# Shaping a minibinder interface against the LexA repressor

The starting design was an 86-residue, largely helical minibinder set against the LexA repressor.

Starting design: SPDKKLFEIMTELGNLDKLLQKVLFDIVKKQGKEKAVIAEYEKNNGNAEIAIWYILQVLPKSDLKKFFKVVDKVNPDDADDDSLLN

Target: MDNKIGLTITQKQIYDFIIAFHKEEGVYPTVREICKGRIDDQQVLKERASTTSVFKHLHHLQDRGWIERHTLPRGIKII

Folding the sequences together gives this model.
């Protein structure tokens, strides 16, 4: 527990989106769903045109101990 | 050819800037990981997102830092500061 590291504002917003998406949809989001930023027709997270910044933010979330990531479909999971 | 397939995978994910595609392609080739990236893509029924995740997990941190610096230059409104972890 003590090895978790604090998040930037952007990382927190994405982390909270992953939690909310999983709670509402029953599955973890893909990178493209995070880019869209929508849950049930609600714009929850700002929309991003490029996946590359989302990949970067998710990589840092993993490095900081907040998510796991597996090489399989919908492989992003909350720790 | 592995080079052509690797480029196709990188473009499939959508809106990657051509500079970012080239930077990532060059890093993967430098590390000799072309076939491994293609294998992950094909193992998952042609899933480019998984292939990119694999790249980010297997590349050295120095190469990832170079790639992420270019990502920030292309996406300045979404650049993030990692100083909270330093």

Binder helix 4 laid I52, W53 and L56 against target F55, while helix 5 met target T52, S53 and K56. The loop after helix 1 ran past target A49 and T52, and the acidic tail reached target K46, R48 and H57.

All structures and binding effects here were model predictions, and experiments might show otherwise. Each step mutated the parent, meaning the best design up to that point. Residues belong to the binder unless attributed to the target.

## 1. Positions 16, 17, 20 and 77

The first step combined L16->M, D17->P, L20->N and D77->E. Both leucines had packed on target T52, D17 had no steady contact, and D77 grazed target K46. The model expected binding to rise, and this design became the parent.

M16 still rested on target T52, N20 hydrogen-bonded to it, P17 packed on target S50, and E77 formed a backbone hydrogen bond with target K46. The G14–N15 backbone gained hydrogen bonds to target T51, although N75 and D78 lost some of theirs. A better-seated loop was a plausible cause, but this step could not apportion credit.

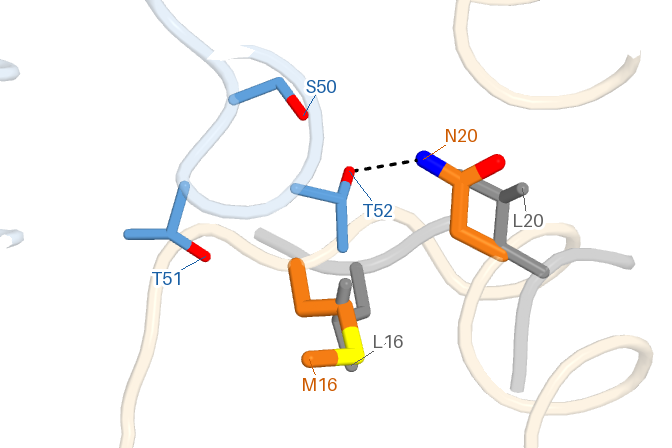
L20->N and L16->M near target S50, T51 and T52, with old side chains gray, new ones orange and target residues blue. The close-ups each come from a single predicted structure, whose polar contacts are dashed; the text counts only contacts that most of the models share.

## 2. Position 20

N20->L restored leucine where asparagine had packed on and hydrogen-bonded to target T52. The resulting complex was predicted to be looser than the parent's.

Leucine kept the packing but had no polar group for the threonine hydroxyl. The loop's bonds to target T51 also vanished, suggesting that N20 helped position it.

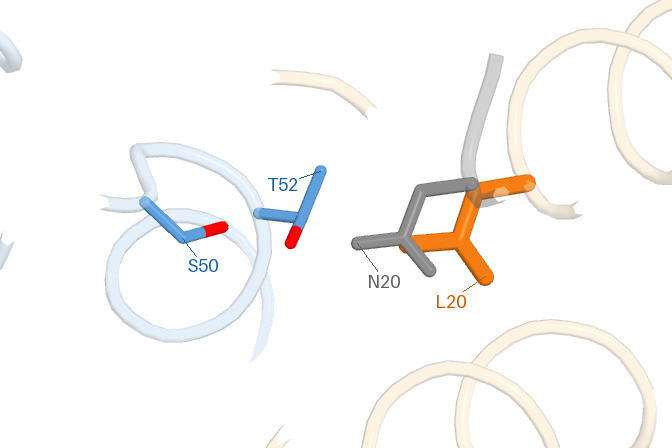
N20->L beside target S50 and T52.

## 3. Position 44

N44->G removed a helix 3 side chain that only brushed target T71. It seemed inconsequential for predicted binding, and the parent was retained.

Glycine made no steady contact, while W53 gained contacts with target H59 and Q62. N44 had probably contributed little.

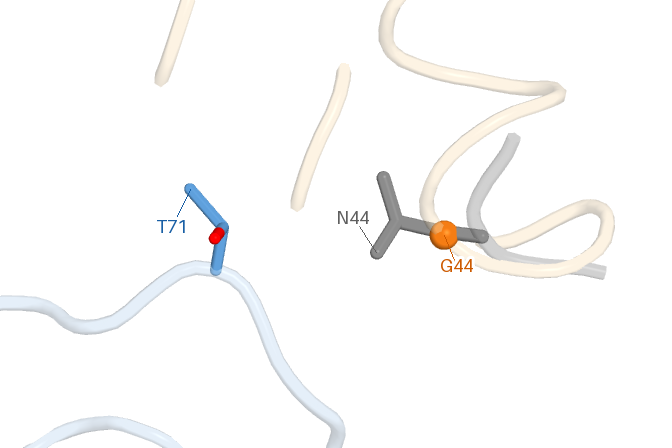
N44->G near target T71.

## 4. Position 71

V71->A shortened a helix 5 residue packed on target T52 and S53. In a word, the prediction was worse.

Alanine reached only target T52, and P17 left target S50. Valine's extra methyl groups presumably filled space that alanine could not.

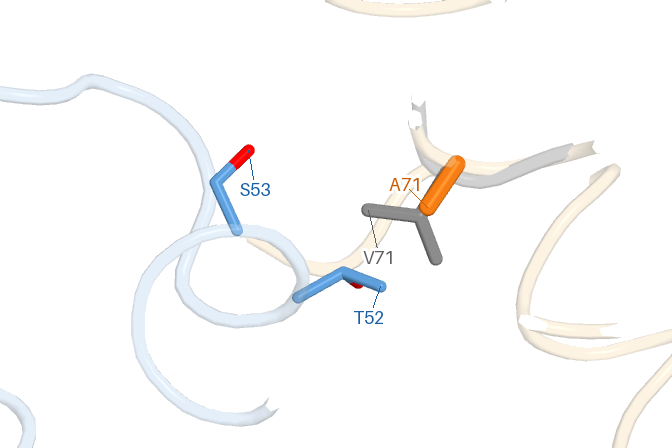
V71->A facing target T52 and S53.

## 5. Positions 15, 17, 40 and 53

This step joined N15->T, P17->Y, E40->L and W53->A. N15 had bonded to target T51, P17 had packed on target S50, E40 had skimmed target T71, and W53 had covered target F55, L58, R69 and I76. The model expected binding to fall sharply.

It could not place the binder reliably. Losing the broad tryptophan ring was an obvious suspect, though the loop mutations could also have been responsible.

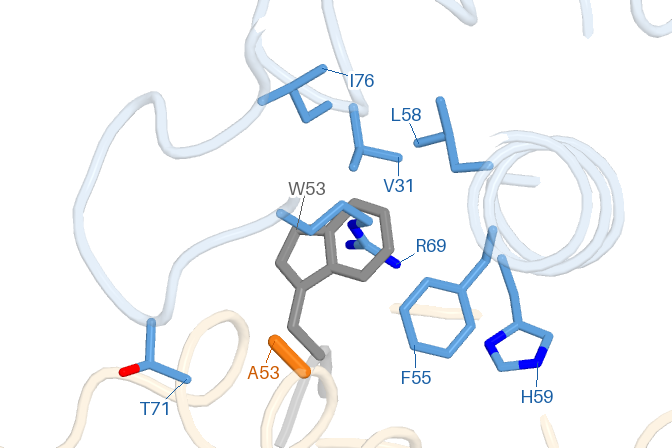
W53->A amid target F55, L58, H59, R69 and I76.

## 6. Positions 14, 71, 78 and 85

G14->D, V71->Q, D78->N and L85->Y came together. G14 had bonded to target T51, V71 had packed on target T52 and S53, D78 had met target R48, S53 and H57, and L85 had touched target L7, I9 and K12. The modelled complex was likely much looser than the parent's.

The loop lost its bonds to target T51, Q71 kept only target T52, N78 left target R48, and Y85 shifted to target T8. Crowding at the former glycine or loss of the tail's charge may have contributed.

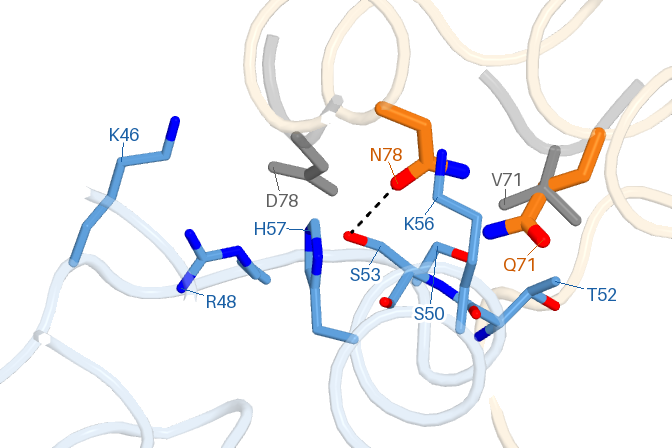
D78->N and V71->Q near target R48, T52, S53, K56 and H57.

## 7. Positions 40, 50, 57 and 68

The mutations were E40->Q, I50->A, Q57->R and F68->L. I50 had packed on target T71, L72 and P73, and F68 on target K56 and H59; E40 and Q57 were peripheral. Together they appeared unfavorable to predicted binding.

A50 lost target P73 and L68 lost target H59. R57 bonded to the backbone of target R69 but brought like charges together. Thinner packing and repulsion were both plausible costs.

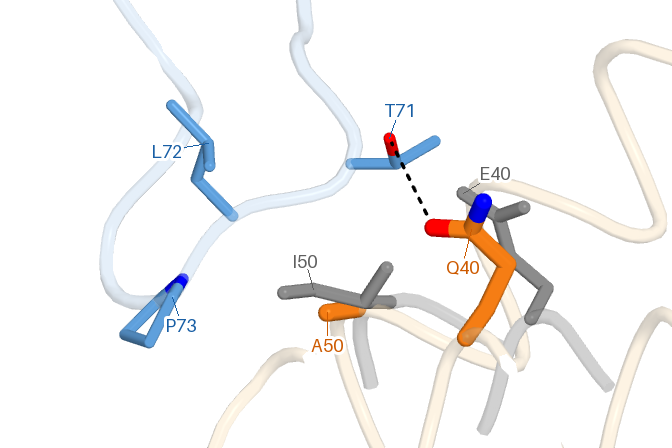
I50->A and E40->Q near target T71, L72 and P73.

## 8. Positions 47, 49, 75 and 78

This step introduced N47->H, E49->D, N75->W and D78->E. E49 had packed on target T30, V31 and F55 and bonded to the backbone of target V31. D78 had met target R48, S53 and H57, while N47 and N75 made glancing contacts. In brief, the forecast was far worse.

E78 formed salt bridges with target K46 and R48, and W75 packed on target S50. However, the shorter D49 retained only target F55, and the loop's bonds to target T51 disappeared, losses that perhaps outweighed the gains.

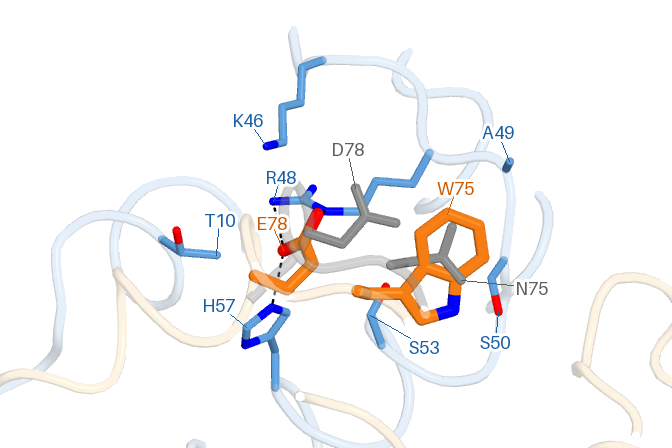
D78->E and N75->W around target K46, R48, S50, S53 and H57.

## 9. Positions 15, 44, 52 and 77

N15->T was combined with N44->Q, I52->F and E77->S. N15 had bonded to target T51, N44 had brushed target T71, I52 had packed on target F55, and E77 had bonded to target K46. Binding was expected to fall.

Q44, F52 and S77 preserved their predecessors' contacts, but T15 and G14 let go of target T51. Threonine's branched side chain may have suited the loop's backbone poorly, although it was not tested alone.

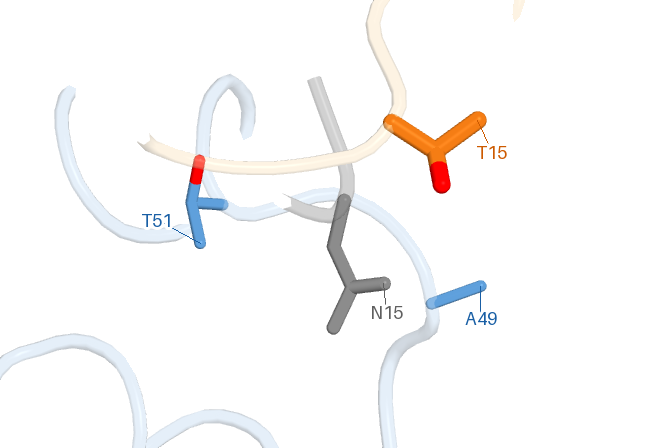
N15->T near target A49 and T51.

## 10. Position 6

L6->I altered a helix 1 residue with no steady target contact. The complex was predicted to be tighter than the parent's, and this design became the new parent.

Isoleucine made no steady contact either, so the interface did not explain the gain.

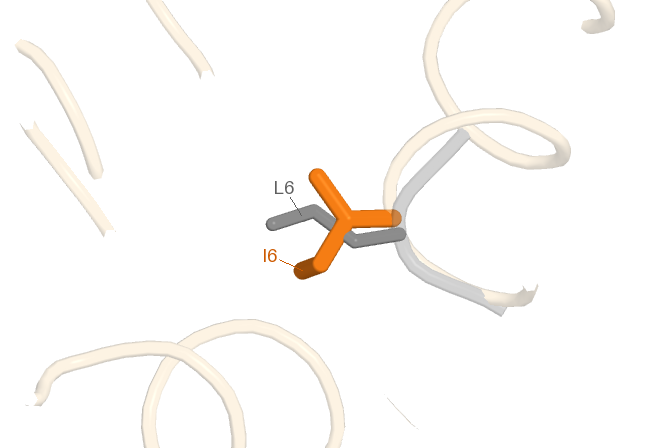
L6->I, with no target residue close enough to be drawn.

## 11. Positions 12, 20, 83 and 84

Next came E12->L, N20->A, S83->Q and L84->Y. E12 had a backbone hydrogen bond with target R32, N20 had bonded to target T52, and S83 and L84 had little or no contact. The set seemed strongly unfavorable to modelled binding.

L12 kept the backbone bond, and Y84 packed on target G6, L7, T8 and R64. Yet A20 lost target T52 and the loop lost its bonds to target T51, consistent with the role inferred for N20 in step 2.

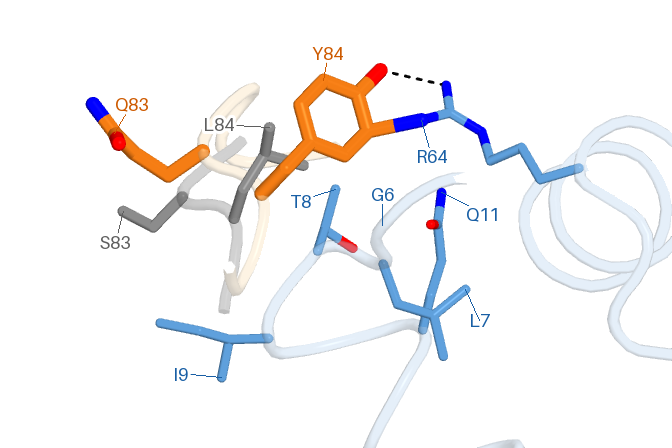
L84->Y and S83->Q near target G6, L7, T8, I9 and R64.

## 12. Position 47

N47->R lengthened a loop residue that lay lightly against target P73. The one-word summary of the prediction was worse.

Arginine packed on target P73, but I50 lost target T71. The new residue may have disturbed that packing, though the evidence was thin.

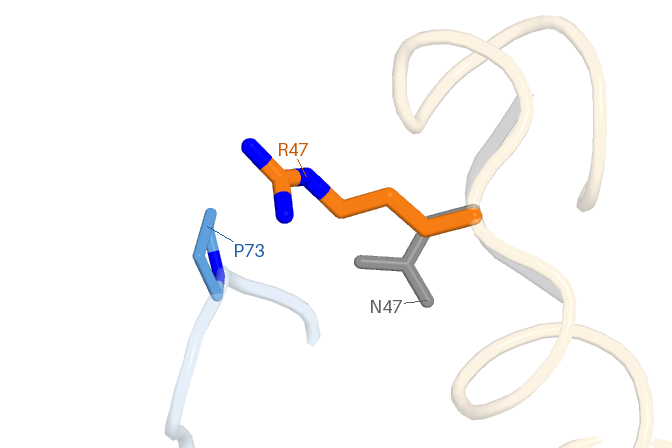
N47->R beside target P73.

## 13. Position 71

V71->L enlarged the side chain resting on target T52 and S53. The model expected a steep fall in binding.

Leucine kept both contacts and added target K56, but the loop's bonds to target T51 were lost. Since alanine had also fared poorly, the site probably required a close fit.

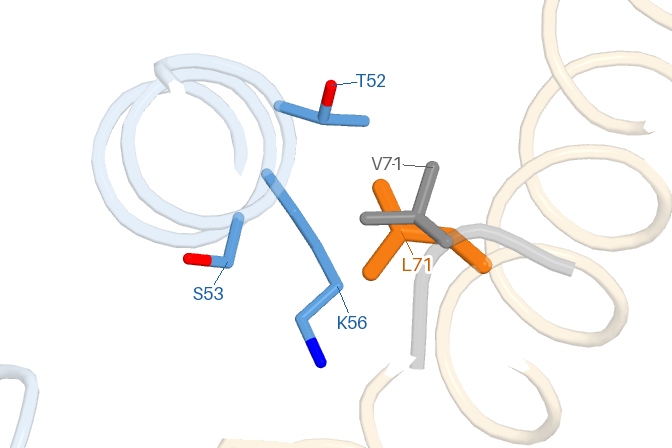
V71->L against target T52, S53 and K56.

## 14. Positions 49, 50, 81 and 85

This step made E49->I, I50->E, D81->S and L85->F. E49 had bonded to target V31 and, in this parent, formed a salt bridge with target R69. I50 had packed on target T71 and L72, D81 had grazed target T8, and L85 had touched target I9. The predicted complex was far looser than the parent's.

I49 packed on target V31, R32 and F55 but could make neither polar interaction. E50 took over the salt bridge while giving up its packing, and the loop's hold on target T51 weakened. The two helix 4 positions apparently could not trade chemistries, though the tail mutations clouded that inference.

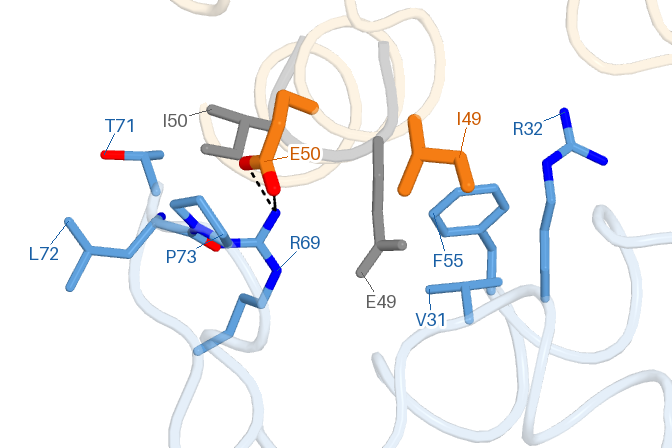
E49->I and I50->E near target V31, F55, R69, T71 and L72.

## 15. Positions 49, 50, 71 and 77

E49->Y, I50->L, V71->P and E77->K replaced residues that had engaged, respectively, target V31 and R69, target T71 and L72, target T52 and S53, and target K46. The combination appeared highly unfavorable to computed binding.

No dependable arrangement of the complex emerged. Proline could have disrupted helix 5, tyrosine removed a salt bridge, and lysine added positive charge near target K46.

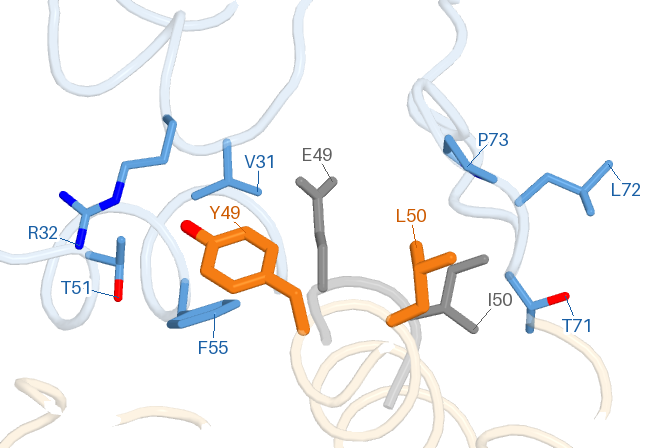
E49->Y and I50->L near target V31, F55, T71 and L72.

## 16. Positions 20, 40, 47 and 81

N20->L was joined by E40->I, N47->D and D81->E. Only N20, bonded to target T52, had made more than a glancing contact. Put briefly, the prediction was much worse.

E81 packed on target T8, but L20 again lacked the hydrogen bond and the loop lost its bonds to target T51. This echoed step 2, and the other mutations may have deepened the decline.

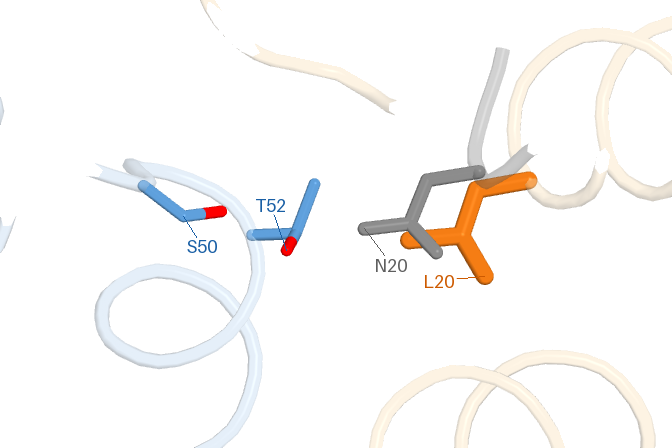
N20->L next to target S50 and T52.

## 17. Positions 15, 16, 20 and 77

The mutations were N15->W, M16->N, N20->H and E77->V. N15 had bonded to target T51, M16 and N20 had rested on target T52, and E77 had bonded to target K46. Binding was expected to drop markedly.

W15 bonded to target T51 and packed on target T52 and F55, but the loop's backbone bonds were gone. N16 had no steady contact, H20 only packed, and V77 lost its bond. The bulkier loop had probably settled differently.

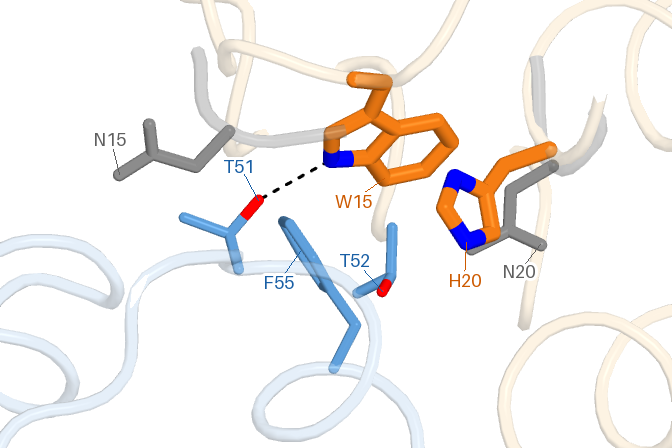
N15->W and N20->H near target T51, T52 and F55, with the old binder laid onto the new pose.

## 18. Position 17

P17->D restored the original aspartate where proline had packed on target S50. The modelled complex was likely far looser than the parent's.

Aspartate made no steady contact, and N15 lost its bonds to target T51. Proline's ring restricts the backbone, so it had probably held the loop in a suitable shape.

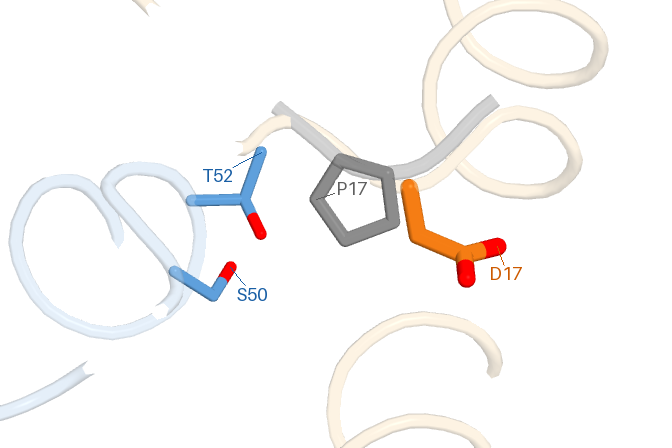
P17->D near target S50 and T52.

## 19. Position 71

V71->T exchanged a methyl for a hydroxyl in the side chain packed on target T52 and S53. It seemed strongly unfavorable to predicted binding.

Threonine kept both contacts, but M16 no longer packed on target T52 and N20 lost its bond to it. With alanine and leucine, this suggested that the site needed both valine's size and its nonpolar surface.

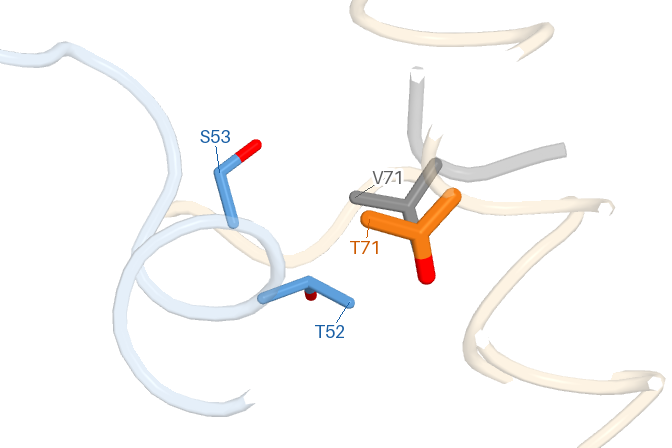
V71->T against target T52 and S53.

## What the predictions favored

The best design came from step 10 and carried L6->I, L16->M, D17->P, L20->N and D77->E. It was predicted to bind far better than the start, with a confidently modelled interface.

Final design: SPDKKIFEIMTELGNMPKLNQKVLFDIVKKQGKEKAVIAEYEKNNGNAEIAIWYILQVLPKSDLKKFFKVVDKVNPEDADDDSLLN

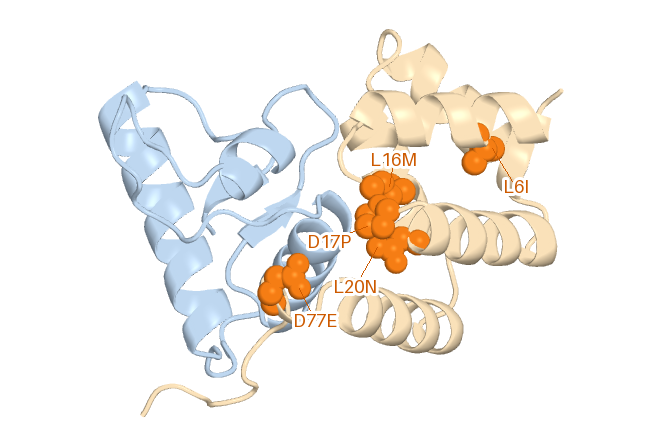
The final complex, with the target pale blue, the binder pale orange and side chains that differ from the start as orange spheres.

Above all, the predictions favored a close fit around target S50 to S53. The G14–N15 backbone bonded to target T51, apparently supported by a rigid proline at 17 and a hydrogen-bonding asparagine at 20, while nonpolar valine at 71 fitted against target T52 and S53. Single mutations supported these three side chains, as well as the unexplained preference for isoleucine at 6.

Less directly, the predictions favored hydrophobic I52, W53 and L56 around target F55, nonpolar bulk at 50 and 68, a glutamate at 49 long enough to reach target V31 and R69, and an acidic tail near target K46, R48 and H57. Position 44 tolerated glycine. The changes to avoid were a smaller, larger or more polar residue at 71, arginine at 47, loss of P17 or N20, and extra contacts gained at the expense of the loop's backbone bonds to target T51.